# Fitting a minibinder to the cysteine loop of ferredoxin 4

A valine stands out at this site on ferredoxin 4 from Parabasalia, a greasy side chain in a loop rich in glycine and cysteine. Beside it lies an acidic patch that runs onto a helix. The structures and effects described here come from computation, not from experiment.

Target sequence: MLCSVSNYRFFKLTVVTKAGEKVPINFNDGQTLFDAVSGTKAEGLQGKCGGSQVCGECHCKIPQNLYVVPDDDEKELLASGQDVTPTSRLACNLALNSKFDGATIEMTH

Starting binder, 93 residues: SRELRRLYRRLSKSKKYRANAVILLFRLARRRGYSRRRVMRKVRRVARTWRRRGYSRYADALVEGAEYALRHYSSRRRAAIELLRYMIRKLQQ

Co-folded model of the target and the binder:
Amino acid sequence: MLCSVSNYRFFKLTVVTKAGEKVPINFNDGQTLFDAVSGTKAEGLQGKCGGSQVCGECHCKIPQNLYVVPDDDEKELLASGQDVTPTSRLACNLALNSKFDGATIEMTH
Amino acid sequence: SRELRRLYRRLSKSKKYRANAVILLFRLARRRGYSRRRVMRKVRRVARTWRRRGYSRYADALVEGAEYALRHYSSRRRAAIELLRYMIRKLQQ
């Protein structure tokens, strides 16, 4: 008899779209934000390169207490982007964990 | 260039995303003056993303095609065009 996995915890966060819509996102530990928004109203966050980290269109702003300095490739891409802030990240390289539970993340485009 | 644009327009949405990755990678490489080694590092990162999503055949083609193009064409622009042409034709199969 297999134990049901319905008891394990899903984490939740909110993505605020460019239009201001608050979109609930369910996610698991280790998932990227890029993948977590698939099939949701926040799917526009995925941009046009399919998460290949060459377009910079998956640009989002995260709460400062969750910010970790990105790798050099992401820094380089962000440096040429528009409306970059001190908490800007690229969703395709943003690995989520339990600390993101209840967070609000803003799309910039 | 007109031929490539026509080929691109006929790709499905998901295949357009893969073609876009190639286009945007090489635009970035030109804009930033990447060395051959750095272009290949970016190519391999793109290929890893494609493999995670089940596109291993295209990922292998991308790495092999980029190595060939960069070895055979000293111009970044020419290498990008040739790789893009190769990949778009591959994506149509």
């Amino acid at each position: 008899m297999l134990c049901s996995v319905s008891n394990y915890r899903f984490f939740k966060l909110t993505v605020v779209t460019k239009a201001g819509e608050k979109v609930p996102i369910n996610f698991n530990d280790g998932q990227t934000l890029f993948d977590a928004v698939s099939g949701t109203k926040a799917e526009g966050l995925q941009g046009k390169c399919g998460g290949s980290q060459v377009c910079g269109e998956c640009h989002c702003k995260i709460p400062q207490n969750l910010y970790v300095v990105p790798d050099d490739d992401e820094k380089e891409l962000l440096a040429s982007g528009q409306d970059v802030t001190p908490t800007s990240r690229l969703a395709c390289n943003l690995a989520l964990n339990s600390k993101f539970d209840g967070a609000t993340i803003e799309m910039t485009h | 260039s007109r031929e490539l644009r026509r080929l691109y327009r006929r790709l499905s949405k998901s295949k357009k995303y893969r073609a876009n990755a190639v286009i945007l990678l090489f635009r970035l490489a030109r804009r930033r003056g990447y060395s051959r080694r750095r272009v290949m590092r970016k190519v391999r990162r793109v290929a890893r993303t494609w493999r995670r999503r089940g596109y291993s055949r295209y990922a292998d083609a991308l790495v092999e095609g980029a190595e060939y193009a960069l070895r055979h064409y000293s111009s970044r622009r020419r290498a990008a065009i040739e790789l893009l042409r190769y990949m778009i034709r591959k994506l149509q199969q």

The binder's helix 2 lays Leu24 and Leu25 against that valine, the target's Val54, while helix 3 presents basic side chains to the target's Asp71, Asp73 and Glu76. Every swap is made in the binder, and each variant is compared with the parent, the best design so far.

## The flanks of the interface

The binder carrying Tyr17Arg and Tyr34Phe is predicted to match the parent. Arg17 trades packing on the target's Lys48 for a hydrogen bond to its Gln46. Without the hydroxyl, binder residue 34 loses its hydrogen bond to the target's Glu76 and only grazes it. Gains and losses may cancel, and the parent stays.

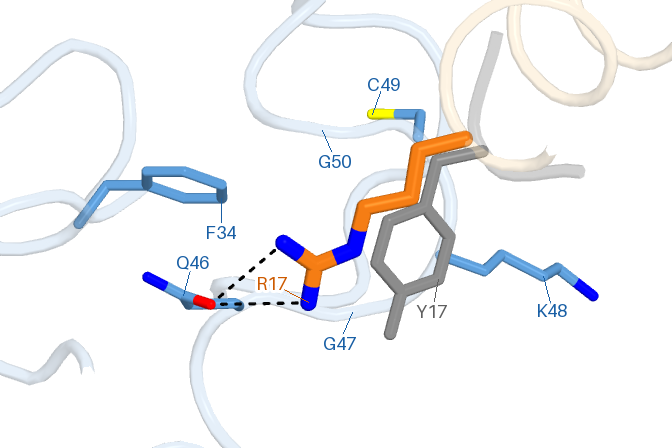
Tyr17Arg near the target's Gln46, Lys48 and Gly50, with the old side chain gray, the new one orange and target residues blue. These views use one predicted model apiece and draw its polar contacts as dashes; only those that persist from model to model count as bonds in the text.

Scoring Leu28Ile with Tyr34Leu suggests poorer binding. In the parent, Leu28 rests on the target's Leu77 and Tyr34 hydrogen-bonds to its Glu76. The variant has no reliable placement, perhaps because both holds on the target's helix are disturbed at once.

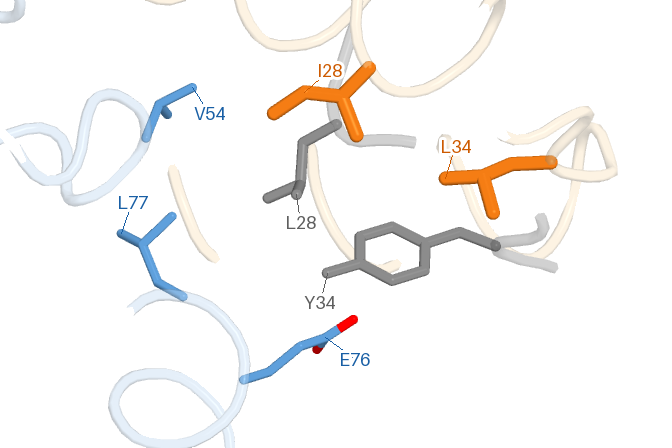
Leu28Ile and Tyr34Leu beside the target's Val54, Glu76 and Leu77.

In silico, the affinity of the Arg31Lys, Arg38Ile variant is on par with the parent's. Arg31 only brushes the target's Ser80, whereas Arg38 forms a salt bridge with its Glu76. Neither replacement keeps a steady contact, so that bridge seems dispensable while the binder's Arg32 and Tyr34 remain.

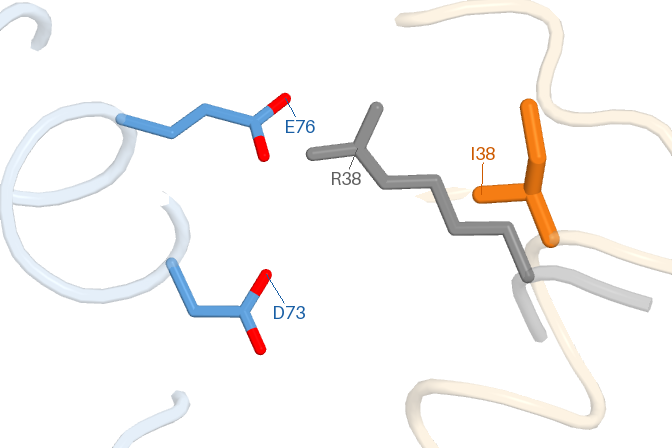
Arg38Ile near the target's Asp73 and Glu76.

## The central loop and its surroundings

If Ala21Leu and Arg45Asn are introduced, binding is predicted to weaken sharply, with no dependable pose. Ala21 sits close to the target's Cys49, Ser52 and Val54, where leucine may not fit. Arg45 pairs with the target's Asp71 and Asp73 and hydrogen-bonds to its Gln53 and Asn93, a network that short, neutral asparagine is unlikely to sustain.

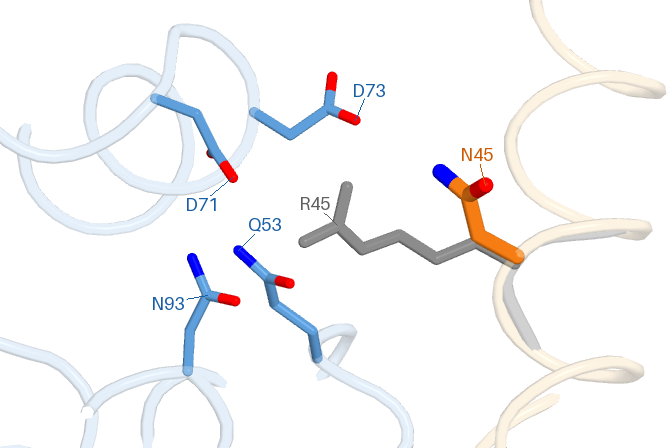
Arg45Asn, laid onto the parent's pose, with the target's Gln53, Asp71, Asp73 and Asn93.

Swapping in Ala21Leu and Arg53Lys is expected to leave a far weaker binder, again without a trustworthy pose. The parent's Arg53 touches the target's Phe34, Asp35 and Gly50 backbone. Lysine preserves the charge, so suspicion falls on the recurring Leu21, though it is not tested alone.

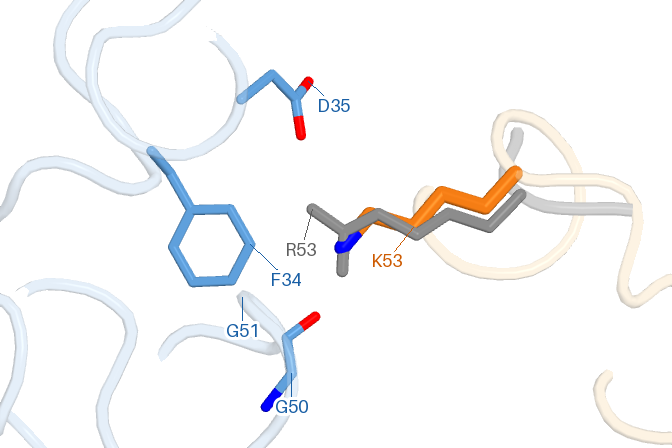
Arg53Lys, laid onto the parent's pose, with the target's Phe34, Asp35, Gly50 and Gly51.

The binder carrying Tyr34Phe and Arg38Ser is predicted to underperform the parent, and its placement is uncertain. Both original residues engage the target's Glu76. Each position has tolerated a swap while the other was intact, which suggests that their polar contacts back each other up.

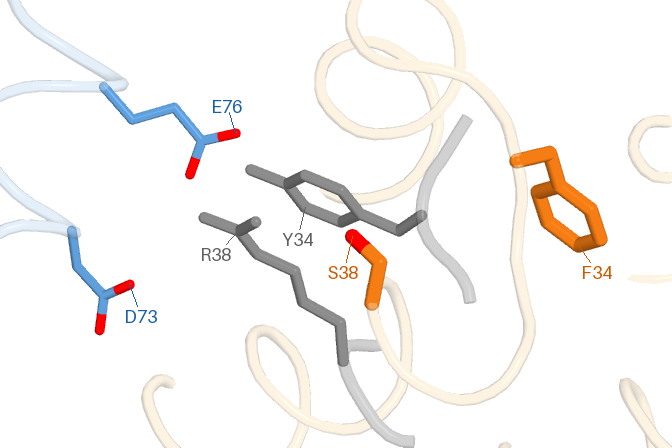
Tyr34Phe and Arg38Ser near the target's Asp73 and Glu76.

Scoring Ala21Gly with Arg53Leu suggests essentially unchanged binding. Gly21 only skims the target's loop, and Leu53 keeps none of the arginine's contacts. The pose shifts, bringing the binder's Leu24 onto the target's Cys49 and Leu28 onto its Val54, while Arg45 loses its bridge to the target's Asp73. New packing may offset the lost polar contacts.

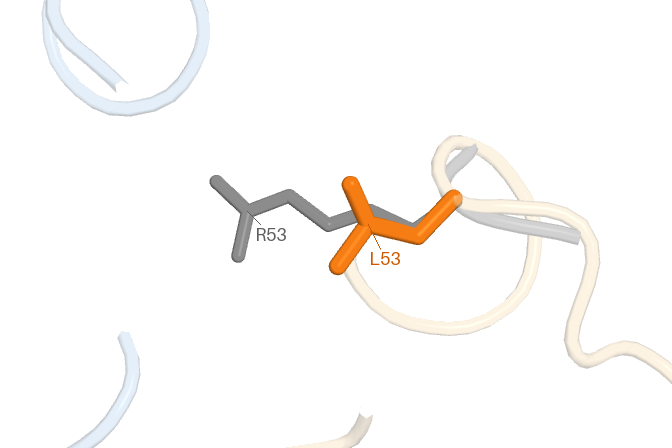
Arg53Leu, with the old binder laid onto the new pose and no target residue near enough to draw.

In silico, the Leu24Phe, Arg53His variant's affinity is level with the parent's. The ring of Phe24 retains the leucine's packing on the target's Val54 and Cys55 and also reaches its Lys48. His53 replaces the arginine's wider contacts with a hydrogen bond to the target's Asp35. Position 24 apparently has room for an aromatic ring.

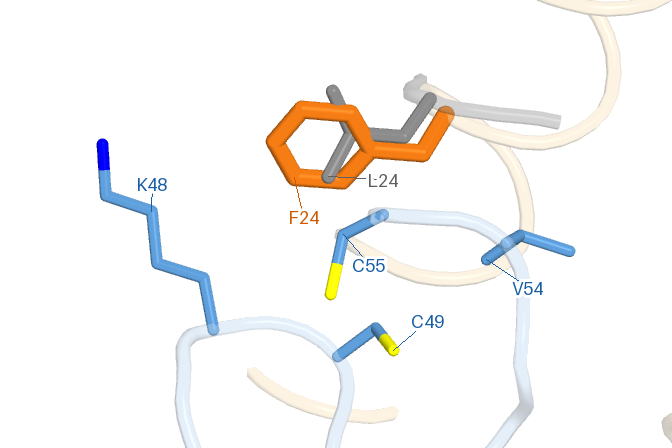
Leu24Phe against the target's Lys48, Cys49, Val54 and Cys55.

If Ala21Ser and Arg45His are introduced, modelled binding weakens. Ser21 gains hydrogen bonds to the target's Ser52 and Cys49 backbone. His45 still engages the target's Gln53 but loses Asp71, Asp73 and Asn93. Histidine is shorter than arginine and mostly neutral, and the missing salt bridges plausibly outweigh what serine adds.

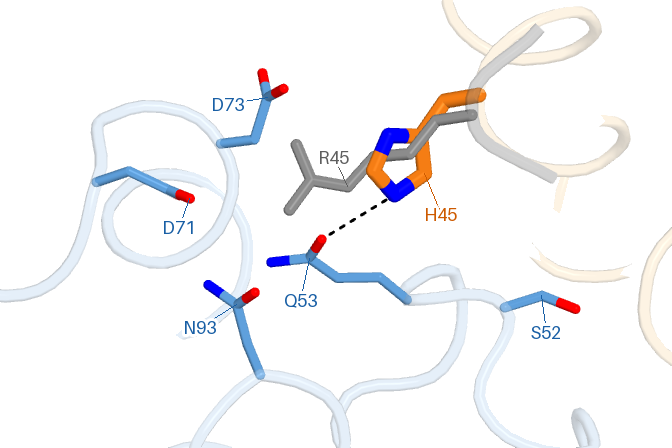
Arg45His with the target's Ser52, Gln53, Asp71, Asp73 and Asn93.

## Helix 2 and its neighbors

Swapping in Leu25Asp and Arg32Leu is predicted to make a much weaker binder, with no credible pose. Leu25 packs on the target's Val54, and aspartate there would probably bury a charge against a hydrocarbon surface. Leucine at position 32 cannot reproduce the arginine's polar bonds to the target's Glu76 and Ser80.

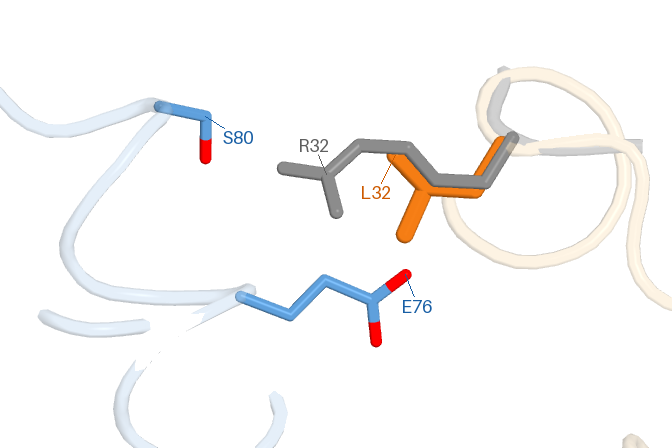
Arg32Leu, laid onto the parent's pose, beside the target's Glu76 and Ser80.

The binder carrying Arg32Gln and Arg41Tyr is expected to match the parent. Gln32 lets go of the target's Glu76 and scarcely reaches its Ser80. Tyr41 exchanges a salt bridge with the target's Asp73 for a hydrogen bond and packing. Since Arg32 can be spared here, Asp25 looks the likelier cause of the previous decline.

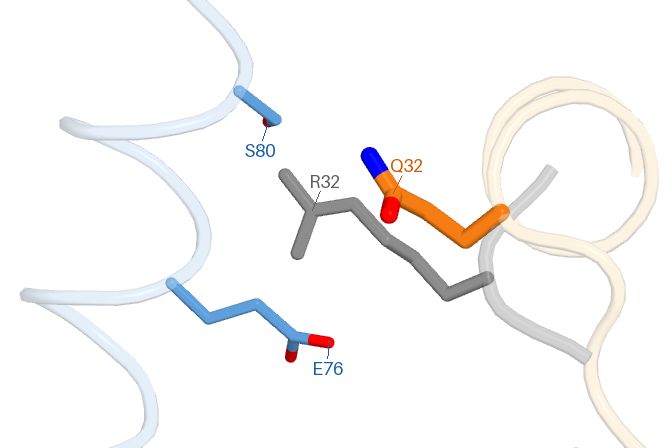
Arg32Gln near the target's Glu76 and Ser80.

Scoring Leu24Tyr with Thr49Leu suggests better binding. Like phenylalanine, Tyr24 extends the packing on the target's Val54 and Cys55 to its Lys48. Where Thr49 hardly meets the loop, Leu49 lies against the target's Ser52 and Gln53. Fuller coverage of the loop probably helps, though the swaps cannot be credited separately. This variant becomes the parent.

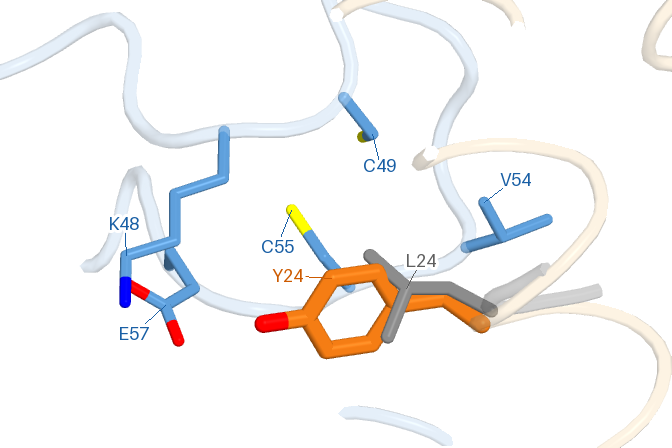
Leu24Tyr with the target's Lys48, Cys49, Val54, Cys55 and Glu57.

## The acidic patch

In silico, the Arg38Lys, Arg41Tyr variant's affinity is comparable to the new parent's. Tyr41 again hydrogen-bonds to and packs on the target's Asp73 in place of a salt bridge. Lys38 keeps the positive charge but loses the bridge to the target's Glu76. Neither swap is carried forward from this variant.

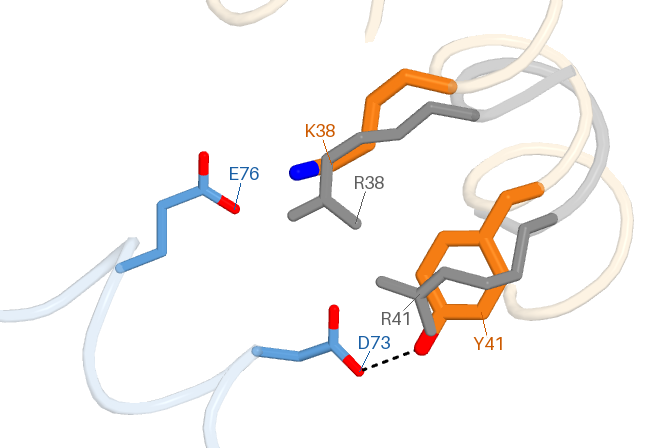
Arg41Tyr and Arg38Lys facing the target's Asp73 and Glu76.

If Arg41Tyr and Glu82Arg are introduced, binding is predicted to improve. Tyr41 makes the same contacts as before, and the retained Arg38 now bridges to the target's Asp73 as well as Glu76. Position 82, in helix 5, has no steady target contact as either residue. The gain could reflect the added bridge or a longer-range effect of reversing that charge. Both swaps enter the parent.

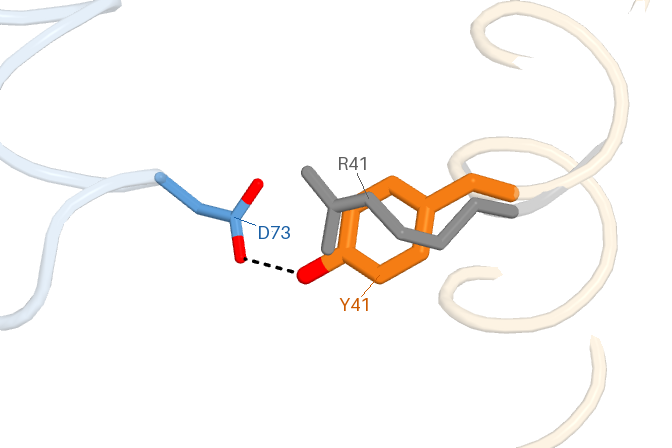
Arg41Tyr beside the target's Asp73.

## Helix 3 and the edges of the loop

Swapping in Leu28Phe and Arg53Trp is expected to leave a weaker binder. Phe28 spreads from the target's Leu77 onto its Glu76 and Ser80. Trp53 packs on the target's Gly51, giving up the arginine's backbone hydrogen bond there and its contacts with the target's Phe34 and Asp35. Either ring may be too bulky, but the contacts do not settle the cause.

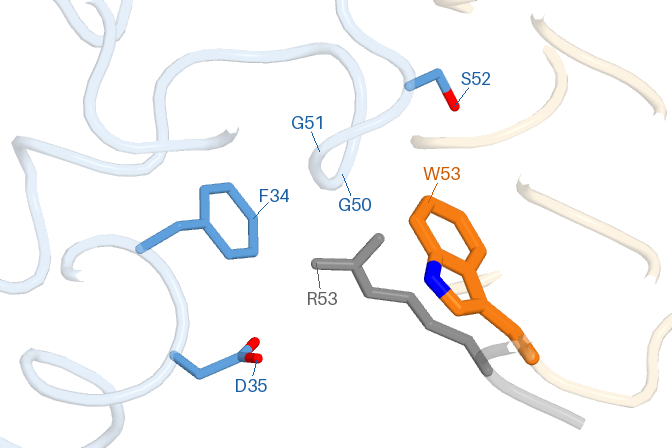
Arg53Trp with the target's Phe34, Asp35, Gly50, Gly51 and Ser52.

The binder carrying Arg38Gln and Leu49Tyr is predicted to fall far below the parent, and cannot be placed reliably. Glutamine removes the charge that now pairs with the target's Asp73 and Glu76, while tyrosine may crowd the spot where leucine meets the target's Ser52 and Gln53. Position 38 has tolerated swaps in earlier parents, so crowding is a plausible contributor.

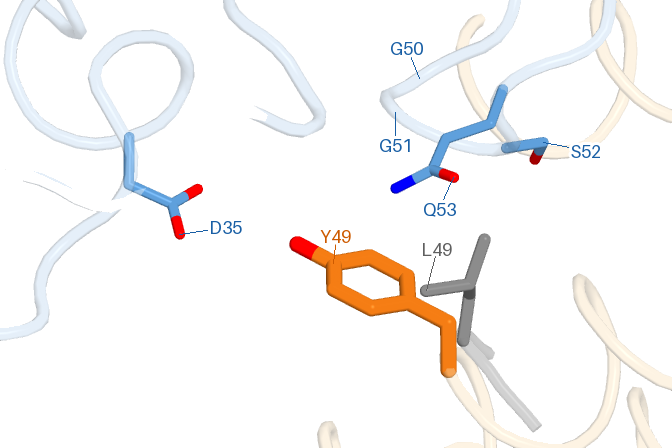
Leu49Tyr, laid onto the parent's pose, near the target's Gly51, Ser52 and Gln53.

Scoring Tyr17Phe with Arg45Phe suggests much poorer binding. The pose shifts, and Phe17 moves from the target's Lys48 and Gly50 to its Gly51, Ser52 and Gln53. Phe45 packs on the target's Val54, Asp73, Glu76 and Leu77 but cannot form salt bridges, and the binder's Leu25 and Leu28 lose their packing. Arg45 may therefore help fix the binder's position.

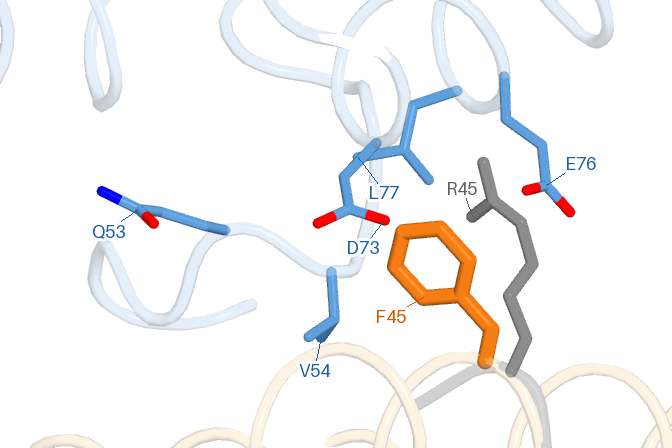
Arg45Phe, with the old binder laid onto the new pose, near the target's Gln53, Val54, Asp73, Glu76 and Leu77.

In silico, the Ala19Val, Arg53Phe variant's affinity improves over the parent's. Position 19 has no steady target contact before or after. Phe53 gives up the arginine's contacts with the target's Phe34 and Asp35 and packs on its Gly51. Glycine leaves backbone exposed, which can suit a flat ring, but tryptophan packs there too, so the contacts do not fully explain the gain. Both swaps are kept.

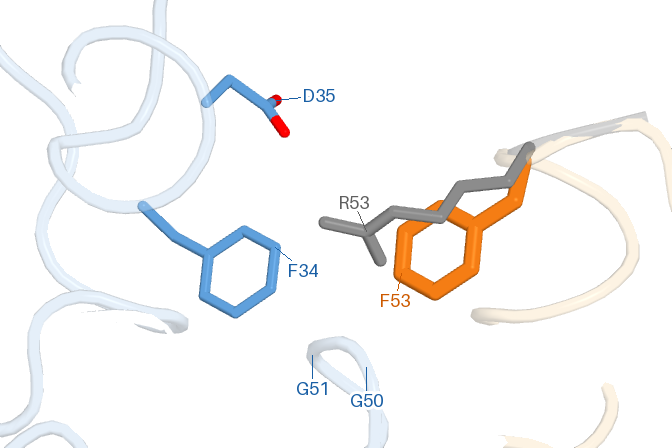
Arg53Phe with the target's Phe34, Asp35, Gly50 and Gly51.

## What the target wants

The best design combines Ala19Val, Leu24Tyr, Arg41Tyr, Thr49Leu, Arg53Phe and Glu82Arg. It has a confidently modelled interface and is predicted to bind far better than the starting binder.

Final binder: SRELRRLYRRLSKSKKYRVNAVIYLFRLARRRGYSRRRVMYKVRRVARLWRRFGYSRYADALVEGAEYALRHYSSRRRAAIRLLRYMIRKLQQ

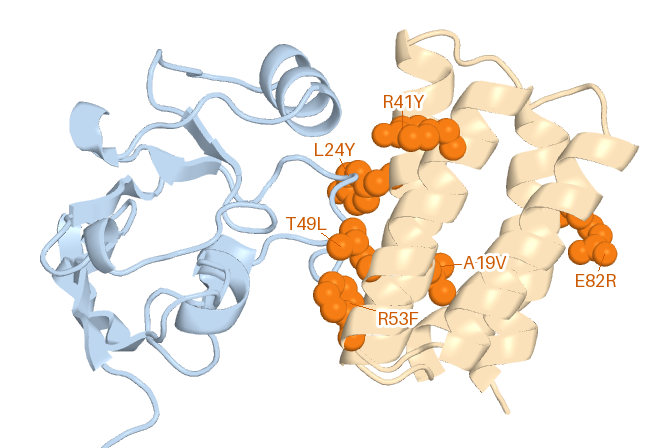
The final complex, with the target pale blue, the binder pale orange and side chains that differ from the start as orange spheres.

Along the target's loop, the predictions favor close, largely nonpolar packing. The binder's Tyr24 covers the target's Lys48, Val54 and Cys55, with Leu25 also on Val54 and Leu28 on the neighboring helix at Leu77. On helix 3, leucine suits position 49 and phenylalanine suits position 53. Position 21 appears to need a small side chain.

At the acidic patch, the predictions favor positive charge with a long reach, above all Arg45, since every variant replacing it scores lower. The binder's Arg38 and Lys42 bridge to the target's Asp73 and Glu76, supported by hydrogen bonds from Tyr41 and Tyr34.

The predictions argue against bulk at binder position 21, an acid at 25, tyrosine at 49, and removing the polar groups at 34 and 38 together. Because all swaps come in pairs, these preferences remain inferences about individual positions.